Mutations in a minibinder designed against ComK

The target was the competence protein ComK from Priestia. Its binding site consisted of neighbouring strands and an adjoining loop. The structures and binding effects described here were all computed, and are presumably reasonable estimates, but none was measured.

Target sequence: MTNDEKYQIGLTTKALIPVNDPVHRTKVLDEAGEYMLSKTCKQLLEEACIRELSTFKGSIAAVRKMFPYKQLTPLVINRSQAIIAFPTSSPNDYGCAWIFASHVHTSHTLATVDPTSMLIHFKDGTFIPVKLSYYSLEKSWPERLLFVITV

Starting binder sequence: NKIKKKLILDLIAIYAIYGQPGMKKKARKLLKKALKVYKKEAKAAGESSLSSSSISSTHKKFEKLFEDLAKKGVTDAKEAEKAIRKVLSQ

Folding the sequences together gives this model.
């Protein structure tokens, strides 16, 4: 039995996926397994920022000042350890998932089959589907994900 | 073969969608579309492709495969790819 309420974002966090469930709000994908949490994705991310003596809003603002990100800005929680989360849509969207860039091996868009769908292939061999917003497609989201891993 | 490699990656992605709650109907539609796109692209490149009757048969094979993989709880991309390649070789 995992102790889901004690989970903290860290080096082994692969993804945060919002769930439509009155009890649970986030499914966490971690190298250790899956966790179902009552906290929202944004609550988990904010707590992680606070542990790094920053805030979600402050980290986003800093990234926008340092890099050419205007929208769908990656959240840098810990730059030296490469704990960096990339949103699949606007952070205010209920369906916004967060992908931790350092865990991504490659990605594959379904392109003409379904332009809003993408497969994320993690370094540990696991995979998930993510849905991209129309706006994310216009900003070449898949290429931007790969570039974030070099920050 | 780049066209076949693309199809295999599309099929892994569609299997991942198939495994999400309430998404089987959408995944079945995506499967059919992926096979049609593959047939069109393979034909345009002068490579072997699926016929229209072969698309219906192949669709049924992959629907059965996805159900079997989901029942086993397959979450490893290499395992899913191996199973997909086996069906494509039939």
């Amino acid at each position: 039995m995992t102790n889901d309420e004690k989970y903290q974002i860290g080096l082994t966090t692969k993804a945060l996926i919002p769930v439509n469930d009155p009890v649970h709000r986030t499914k966490v994908l971690d190298e250790a397994g899956e966790y179902m949490l009552s906290k929202t994705c944004k609550q988990l991310l904010e707590e992680a920022c606070i542990r790094e003596l920053s805030t979600f809003k402050g980290s986003i603002a800093a990234v926008r000042k340092m890099f050419p990100y205007k929208q769908l800005t990656p959240l840098v929680i810990n730059r030296s350890q490469a704990i960096i989360a990339f949103p699949t849509s606007s952070p205010n969207d209920y369906g916004c998932a967060w992908i931790f860039a350092s865990h991504v091996h490659t990605s594959h868009t379904l392109a003409t089959v379904d332009p809003t769908s993408m497969l994320i292939h993690f370094k540990d061999g696991t995979f998930i589907p993510v849905k991209l917003s129309y706006y994310s497609l216009e900003k070449s989201w898949p290429e931007r994900l790969l570039f974030v891993i070099t920050v | 073969n780049k066209i076949k490699k693309k199809l295999i990656l599309d099929l892994i992605a569609i299997y991942a969608i198939y495994g999400q709650p309430g998404m089987k109907k959408k995944a079945r539609k995506l499967l059919k579309k992926a096979l049609k796109v593959y047939k069109k692209e393979a034909k345009a490149a002068g490579e072997s492709s699926l016929s229209s009757s072969s698309i219906s048969s192949t669709h049924k094979k992959f629907e059965k495969l996805f159900e079997d993989l989901a029942k086993k709880g397959v979450t490893d991309a290499k395992e899913a790819e191996k199973a997909i390649r086996k069906v494509l070789s039939q």

In the starting model, binder helix 1 lay across target His108, Leu110, Leu119, Phe127 and Pro129. Helix 2 met the loop at target Thr112 to Asp114, and helix 4 reached target His121, Gly125 and Phe127. Each mutant was made from the best design so far, the incumbent, and compared with it.

The Ala16→Leu mutant was predicted to bind far worse than the starting design. Ala16, in helix 1, had rested against target Phe127 and Pro129, and with leucine the binder could not be placed reliably. The space there was probably too shallow for the longer side chain.

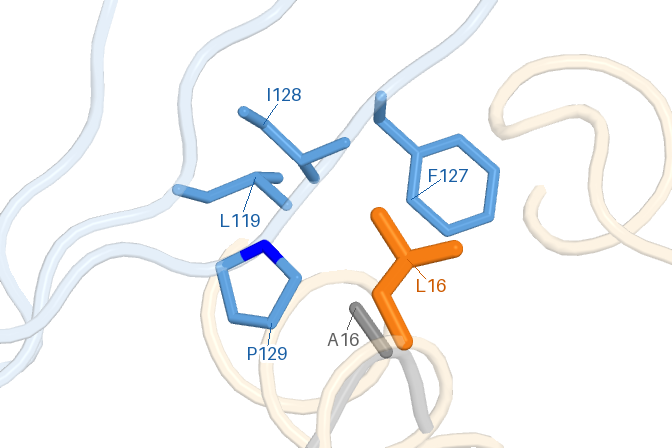
Binder Ala16→Leu, overlaid on the earlier pose near target Leu119, Phe127, Ile128 and Pro129, with the old side chain gray, the new one orange and target residues blue. Each close-up shows one of several predicted models, with close polar atoms joined by dashes; the text goes by what most predictions agree on, which may be fewer bonds.

Ile12→Asp gave a large loss in predicted affinity. Ile12, also in helix 1, had covered target Leu119 and Phe127, and the mutant had no dependable binding mode. Burying a carboxylate against these nonpolar side chains would presumably be costly.

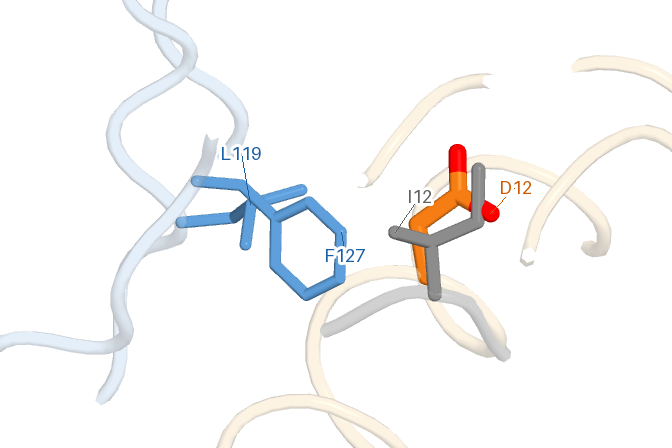
Binder Ile12→Asp, overlaid on the earlier pose beside target Leu119 and Phe127.

According to the prediction, Ala34→Lys bound far worse than the incumbent. Binder Ala34, in helix 2, had touched target Val113. No trustworthy complex emerged with lysine, whose length and charge seemed poorly suited to this close, nonpolar contact.

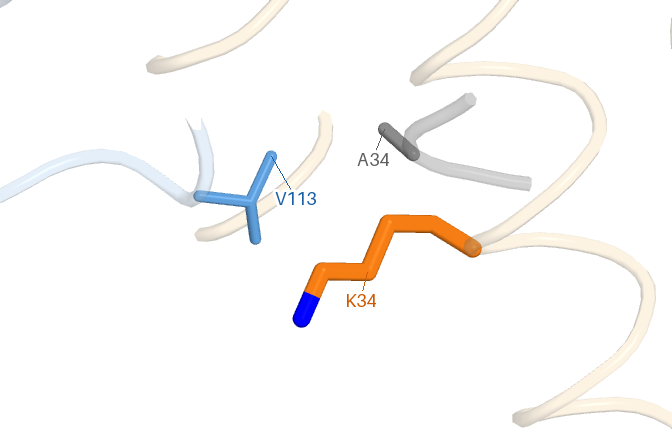
Binder Ala34→Lys beside target Val113.

When Ala13→Val/Leu30→Ile/Ala77→Gly was introduced, the modelled complex was far weaker. Ala13 had contacted target Leu110 and Leu119, Leu30 target Val113 and Asp114, and Ala77 target His121, Gly125 and Phe127. The mutant's placement was uncertain. Branching close to the helix backbone or loss of the Ala77 methyl group could have been responsible, but these effects were not separated.

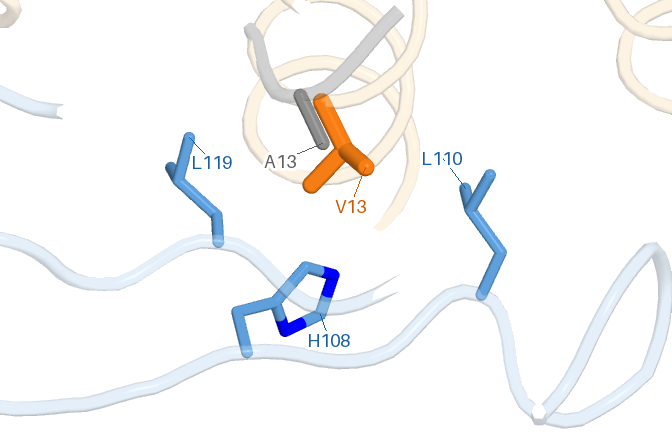
Binder Ala13→Val near target His108, Leu110 and Leu119.

Adding Tyr15→Phe/Asp76→Asn was expected to tighten binding. Phe15, in helix 1, kept the tyrosine's contact with target Phe127. Loop residue 76 still only grazed target Gly125 and Phe127, and now also Asp124. Removing a hydroxyl near an aromatic ring, or a negative charge near an aspartate, may have helped. Both mutations were carried forward.

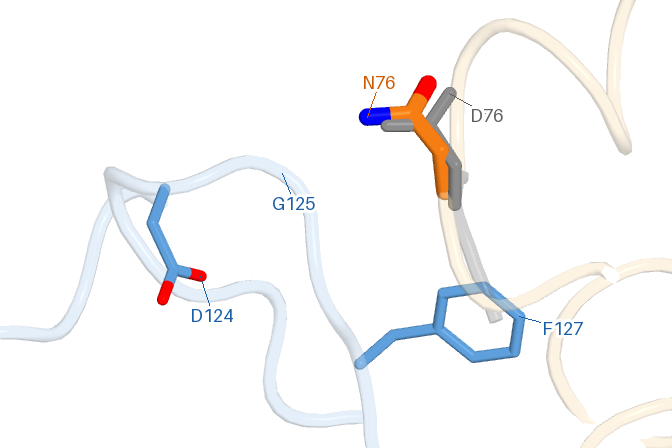
Binder Asp76→Asn near target Asp124, Gly125 and Phe127.

The Ala34→Glu mutant was predicted to bind far worse. In place of the alanine's contact with target Val113, the model offered no reliable interface. Since both charges had now fared badly at binder position 34, bulk or polarity was a likelier cause than the sign of the charge.

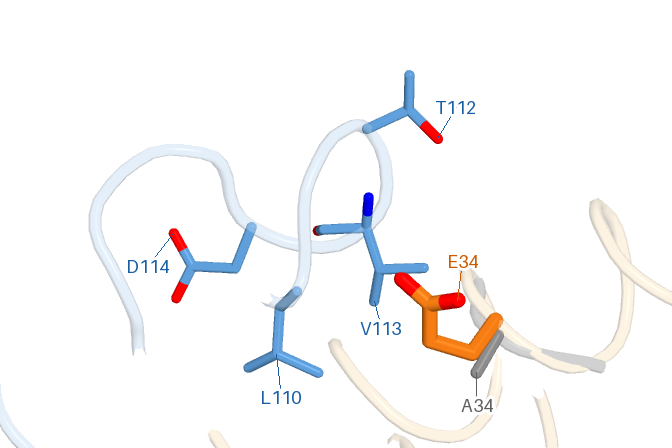
Binder Ala34→Glu, overlaid on the earlier pose near target Leu110, Thr112, Val113 and Asp114.

Ala16→Val produced a large drop in computed affinity. The alanine had fitted against target Phe127 and Pro129, whereas the valine mutant found no convincing position. Together with the leucine result, this suggested that even a modest increase in nonpolar bulk crowded the site.

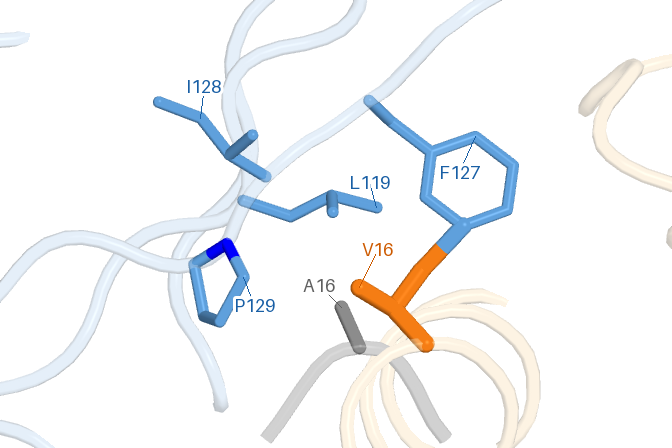
Binder Ala16→Val near target Leu119, Phe127, Ile128 and Pro129.

By prediction, Lys6→Arg/Asp68→Glu/Thr75→Lys bound better than the incumbent. In helix 1, Lys6 had only brushed target His108, but Arg6 lay against it and hydrogen-bonded to the backbone of target Thr109. Residue 68, in helix 3, made no consistent target contact in either form. Loop residue 75 stayed at the fringe of target Gly125 to Phe127, with the lysine also approaching target Glu34. The arginine's hydrogen bond and the lysine's complementary charge were plausible contributors, though neither was tested alone. All three mutations were retained.

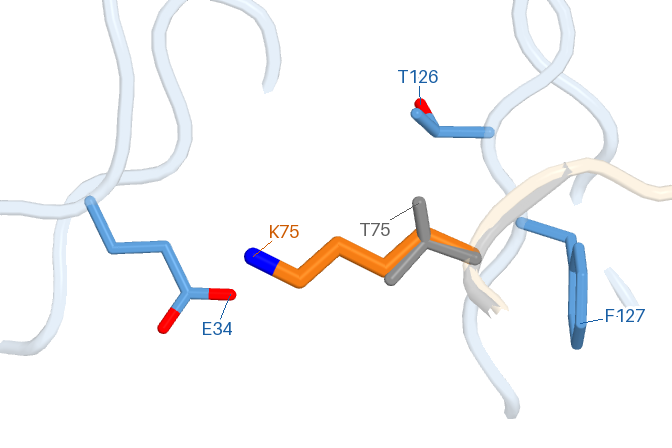
Binder Thr75→Lys near target Glu34, Thr126 and Phe127.

With Asp10→Trp/Gln20→Phe, the predicted complex was much weaker. Asp10, in helix 1, had hydrogen-bonded to target His108 and touched Leu110, while loop residue Gln20 had lain against target Pro129. The mutant could not be positioned with confidence. Loss of the hydrogen bond or crowding by either new ring might explain this.

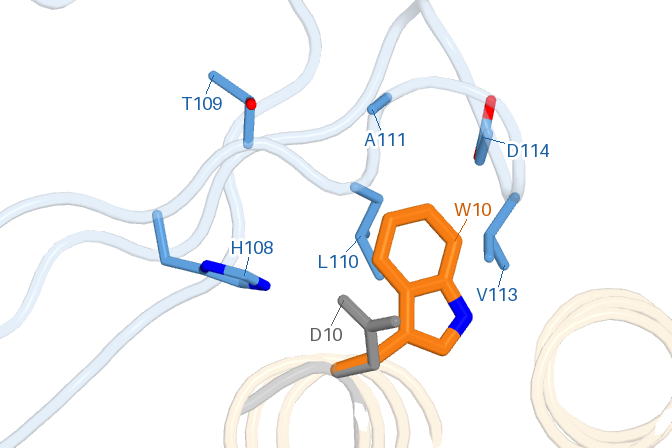
Binder Asp10→Trp, overlaid on the earlier pose near target His108 to Ala111, Val113 and Asp114.

Introducing Ala77→Pro was expected to weaken binding greatly. Ala77, in helix 4, had contacted target His121 and Phe127 and formed a backbone-to-backbone hydrogen bond with target Gly125. No dependable complex remained. Proline lacks an amide hydrogen and constrains the main chain, so it probably disrupted that pairing.

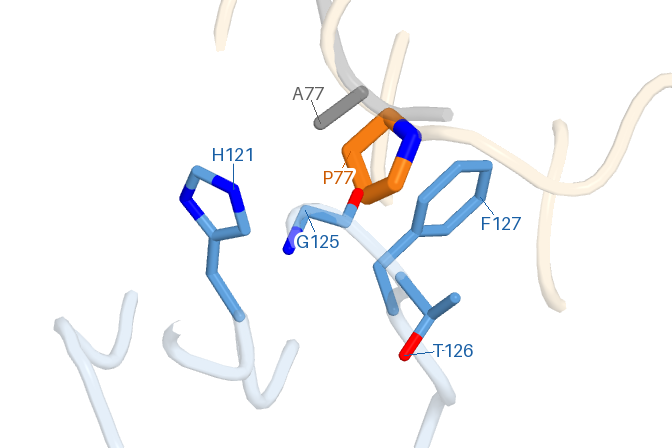
Binder Ala77→Pro, overlaid on the earlier pose near target His121, Gly125, Thr126 and Phe127.

The Asp10→Ser mutant bound far worse in the prediction. Serine kept neither the hydrogen bond to target His108 nor the contact with Leu110, and a hydrogen bond gained between binder Lys33 and the target Val113 backbone did not compensate. This single mutation showed that Asp10 mattered in the model, probably because its carboxylate could reach the histidine where a short hydroxyl could not.

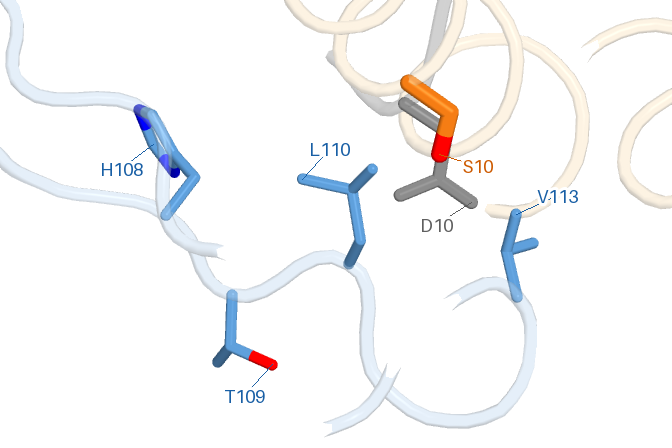
Binder Asp10→Ser near target His108, Thr109, Leu110 and Val113.

Lys6 having become arginine, the mutant Arg6→Ala/Asp10→Glu/Lys26→Asp showed a large loss in predicted affinity. It removed the arginine that met target His108 and Thr109, lengthened the acidic partner of His108, and put a negative charge where Lys26, in helix 2, had formed a salt bridge with target Asp114. The resulting binding mode was unreliable. Repulsion from Asp114 was plausible, but any of the three changes could have contributed.

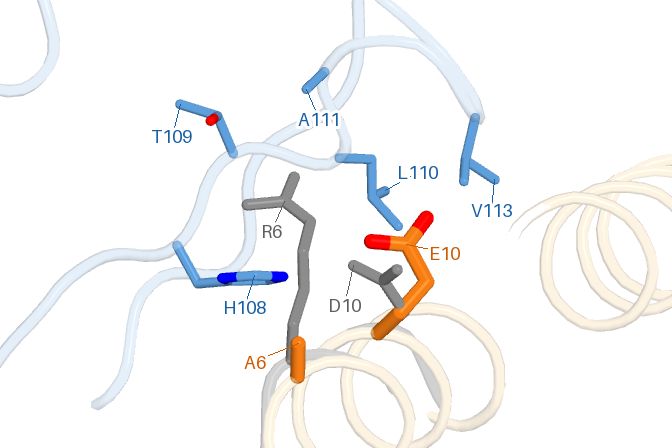
Binder Asp10→Glu and Arg6→Ala, overlaid on the earlier pose near target His108 to Ala111 and Val113.

According to the prediction, Ala77→Phe bound far better than the incumbent. Phe77 preserved the backbone hydrogen bond to target Gly125 and the contacts with His121 and Phe127, and binder Ala80 now also met target Phe127. The larger ring probably covered these two target rings more fully than a methyl group had, while keeping the amide hydrogen that proline lacked. This mutant became the incumbent.

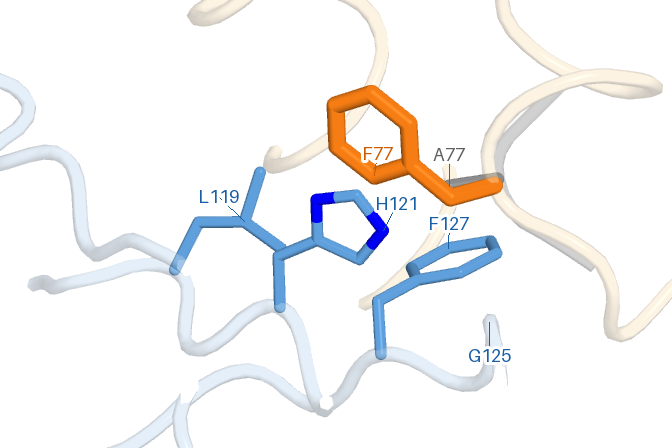
Binder Ala77→Phe near target Leu119, His121, Gly125 and Phe127.

When Lys33→Asn was introduced, the modelled complex was about as tight as before. Lys33, in helix 2, had hydrogen-bonded to the backbone of target Thr112 and leaned on Val113. Asn33 bonded to the Val113 backbone instead, so one polar contact apparently substituted for another. The incumbent kept its lysine.

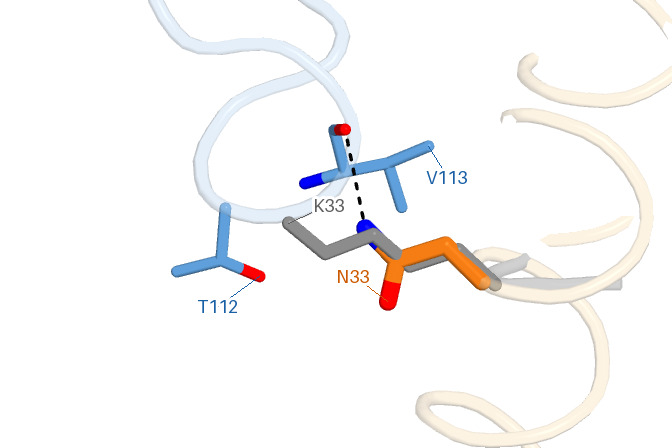
Binder Lys33→Asn beside target Thr112 and Val113.

Adding Phe15→Glu/Asn76→Arg/Phe77→Glu was expected to make binding far weaker. Both phenylalanines had contacted target Phe127, with Phe77 also meeting His121 and Gly125, whereas Asn76 had been peripheral. The mutant had no credible placement. Replacing two rings with carboxylates around a nonpolar target residue was the likely cause, although no mutation was isolated.

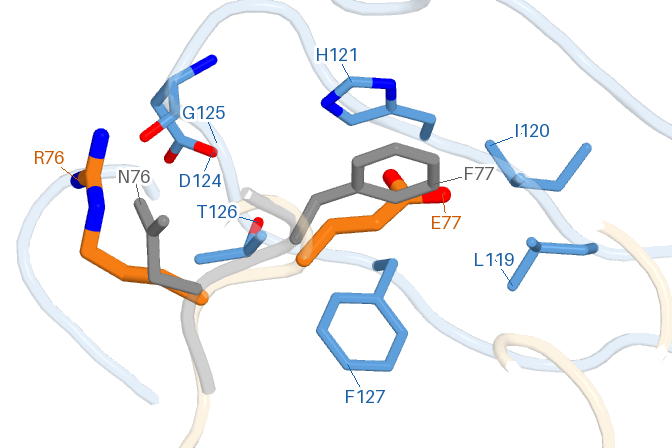
Binder Phe77→Glu and Asn76→Arg, overlaid on the earlier pose near target Leu119 to His121 and Asp124 to Phe127.

The Leu9→Met/Val37→Leu mutant was predicted to bind about as well as the incumbent. Met9, in helix 1, lay against target His108 as leucine had, and residue 37, in helix 2, remained marginal to target Thr112 and Val113. Binder Asp10 picked up a contact with target Leu110, without evident benefit. These conservative mutations were not retained.

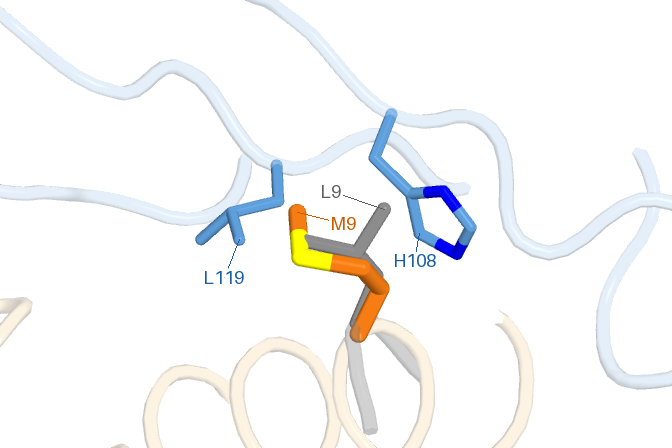
Binder Leu9→Met near target His108 and Leu119.

The best design overall carried Lys6→Arg/Tyr15→Phe/Asp68→Glu/Thr75→Lys/Asp76→Asn/Ala77→Phe and was predicted to bind far better than the start. In its confidently modelled interface, Lys75 formed a salt bridge with target Glu34, while Arg6 was no longer among the main contacts.

Final binder sequence: NKIKKRLILDLIAIFAIYGQPGMKKKARKLLKKALKVYKKEAKAAGESSLSSSSISSTHKKFEKLFEELAKKGVKNFKEAEKAIRKVLSQ

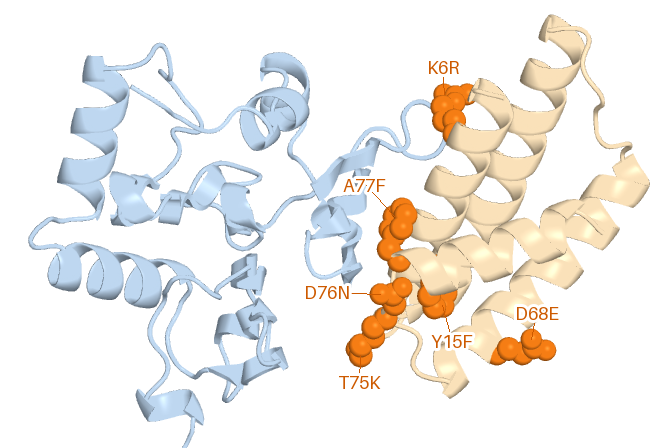
The final complex, with the target pale blue, the binder pale orange and side chains that differ from the start as orange spheres.

Overall, the predictions favored nonpolar coverage of target Phe127 and its neighbours by binder Ile12, Phe15 and Phe77, with a backbone at position 77 able to pair with target Gly125. They favored alanine at binder position 16, against target Phe127 and Pro129, and at binder position 34, against target Val113. Aspartate at position 10 was the preferred partner for target His108. Binder Lys26 and Lys75 complemented target Asp114 and Glu34, although neither was varied alone. Position 33 accepted another hydrogen-bonding side chain, and positions 9 and 37 accepted similar nonpolar ones. The predictions disfavored larger residues at binder positions 16 and 34, loss of Asp10, proline at position 77, and carboxylates against the nonpolar surface formed by target Leu119 and Phe127.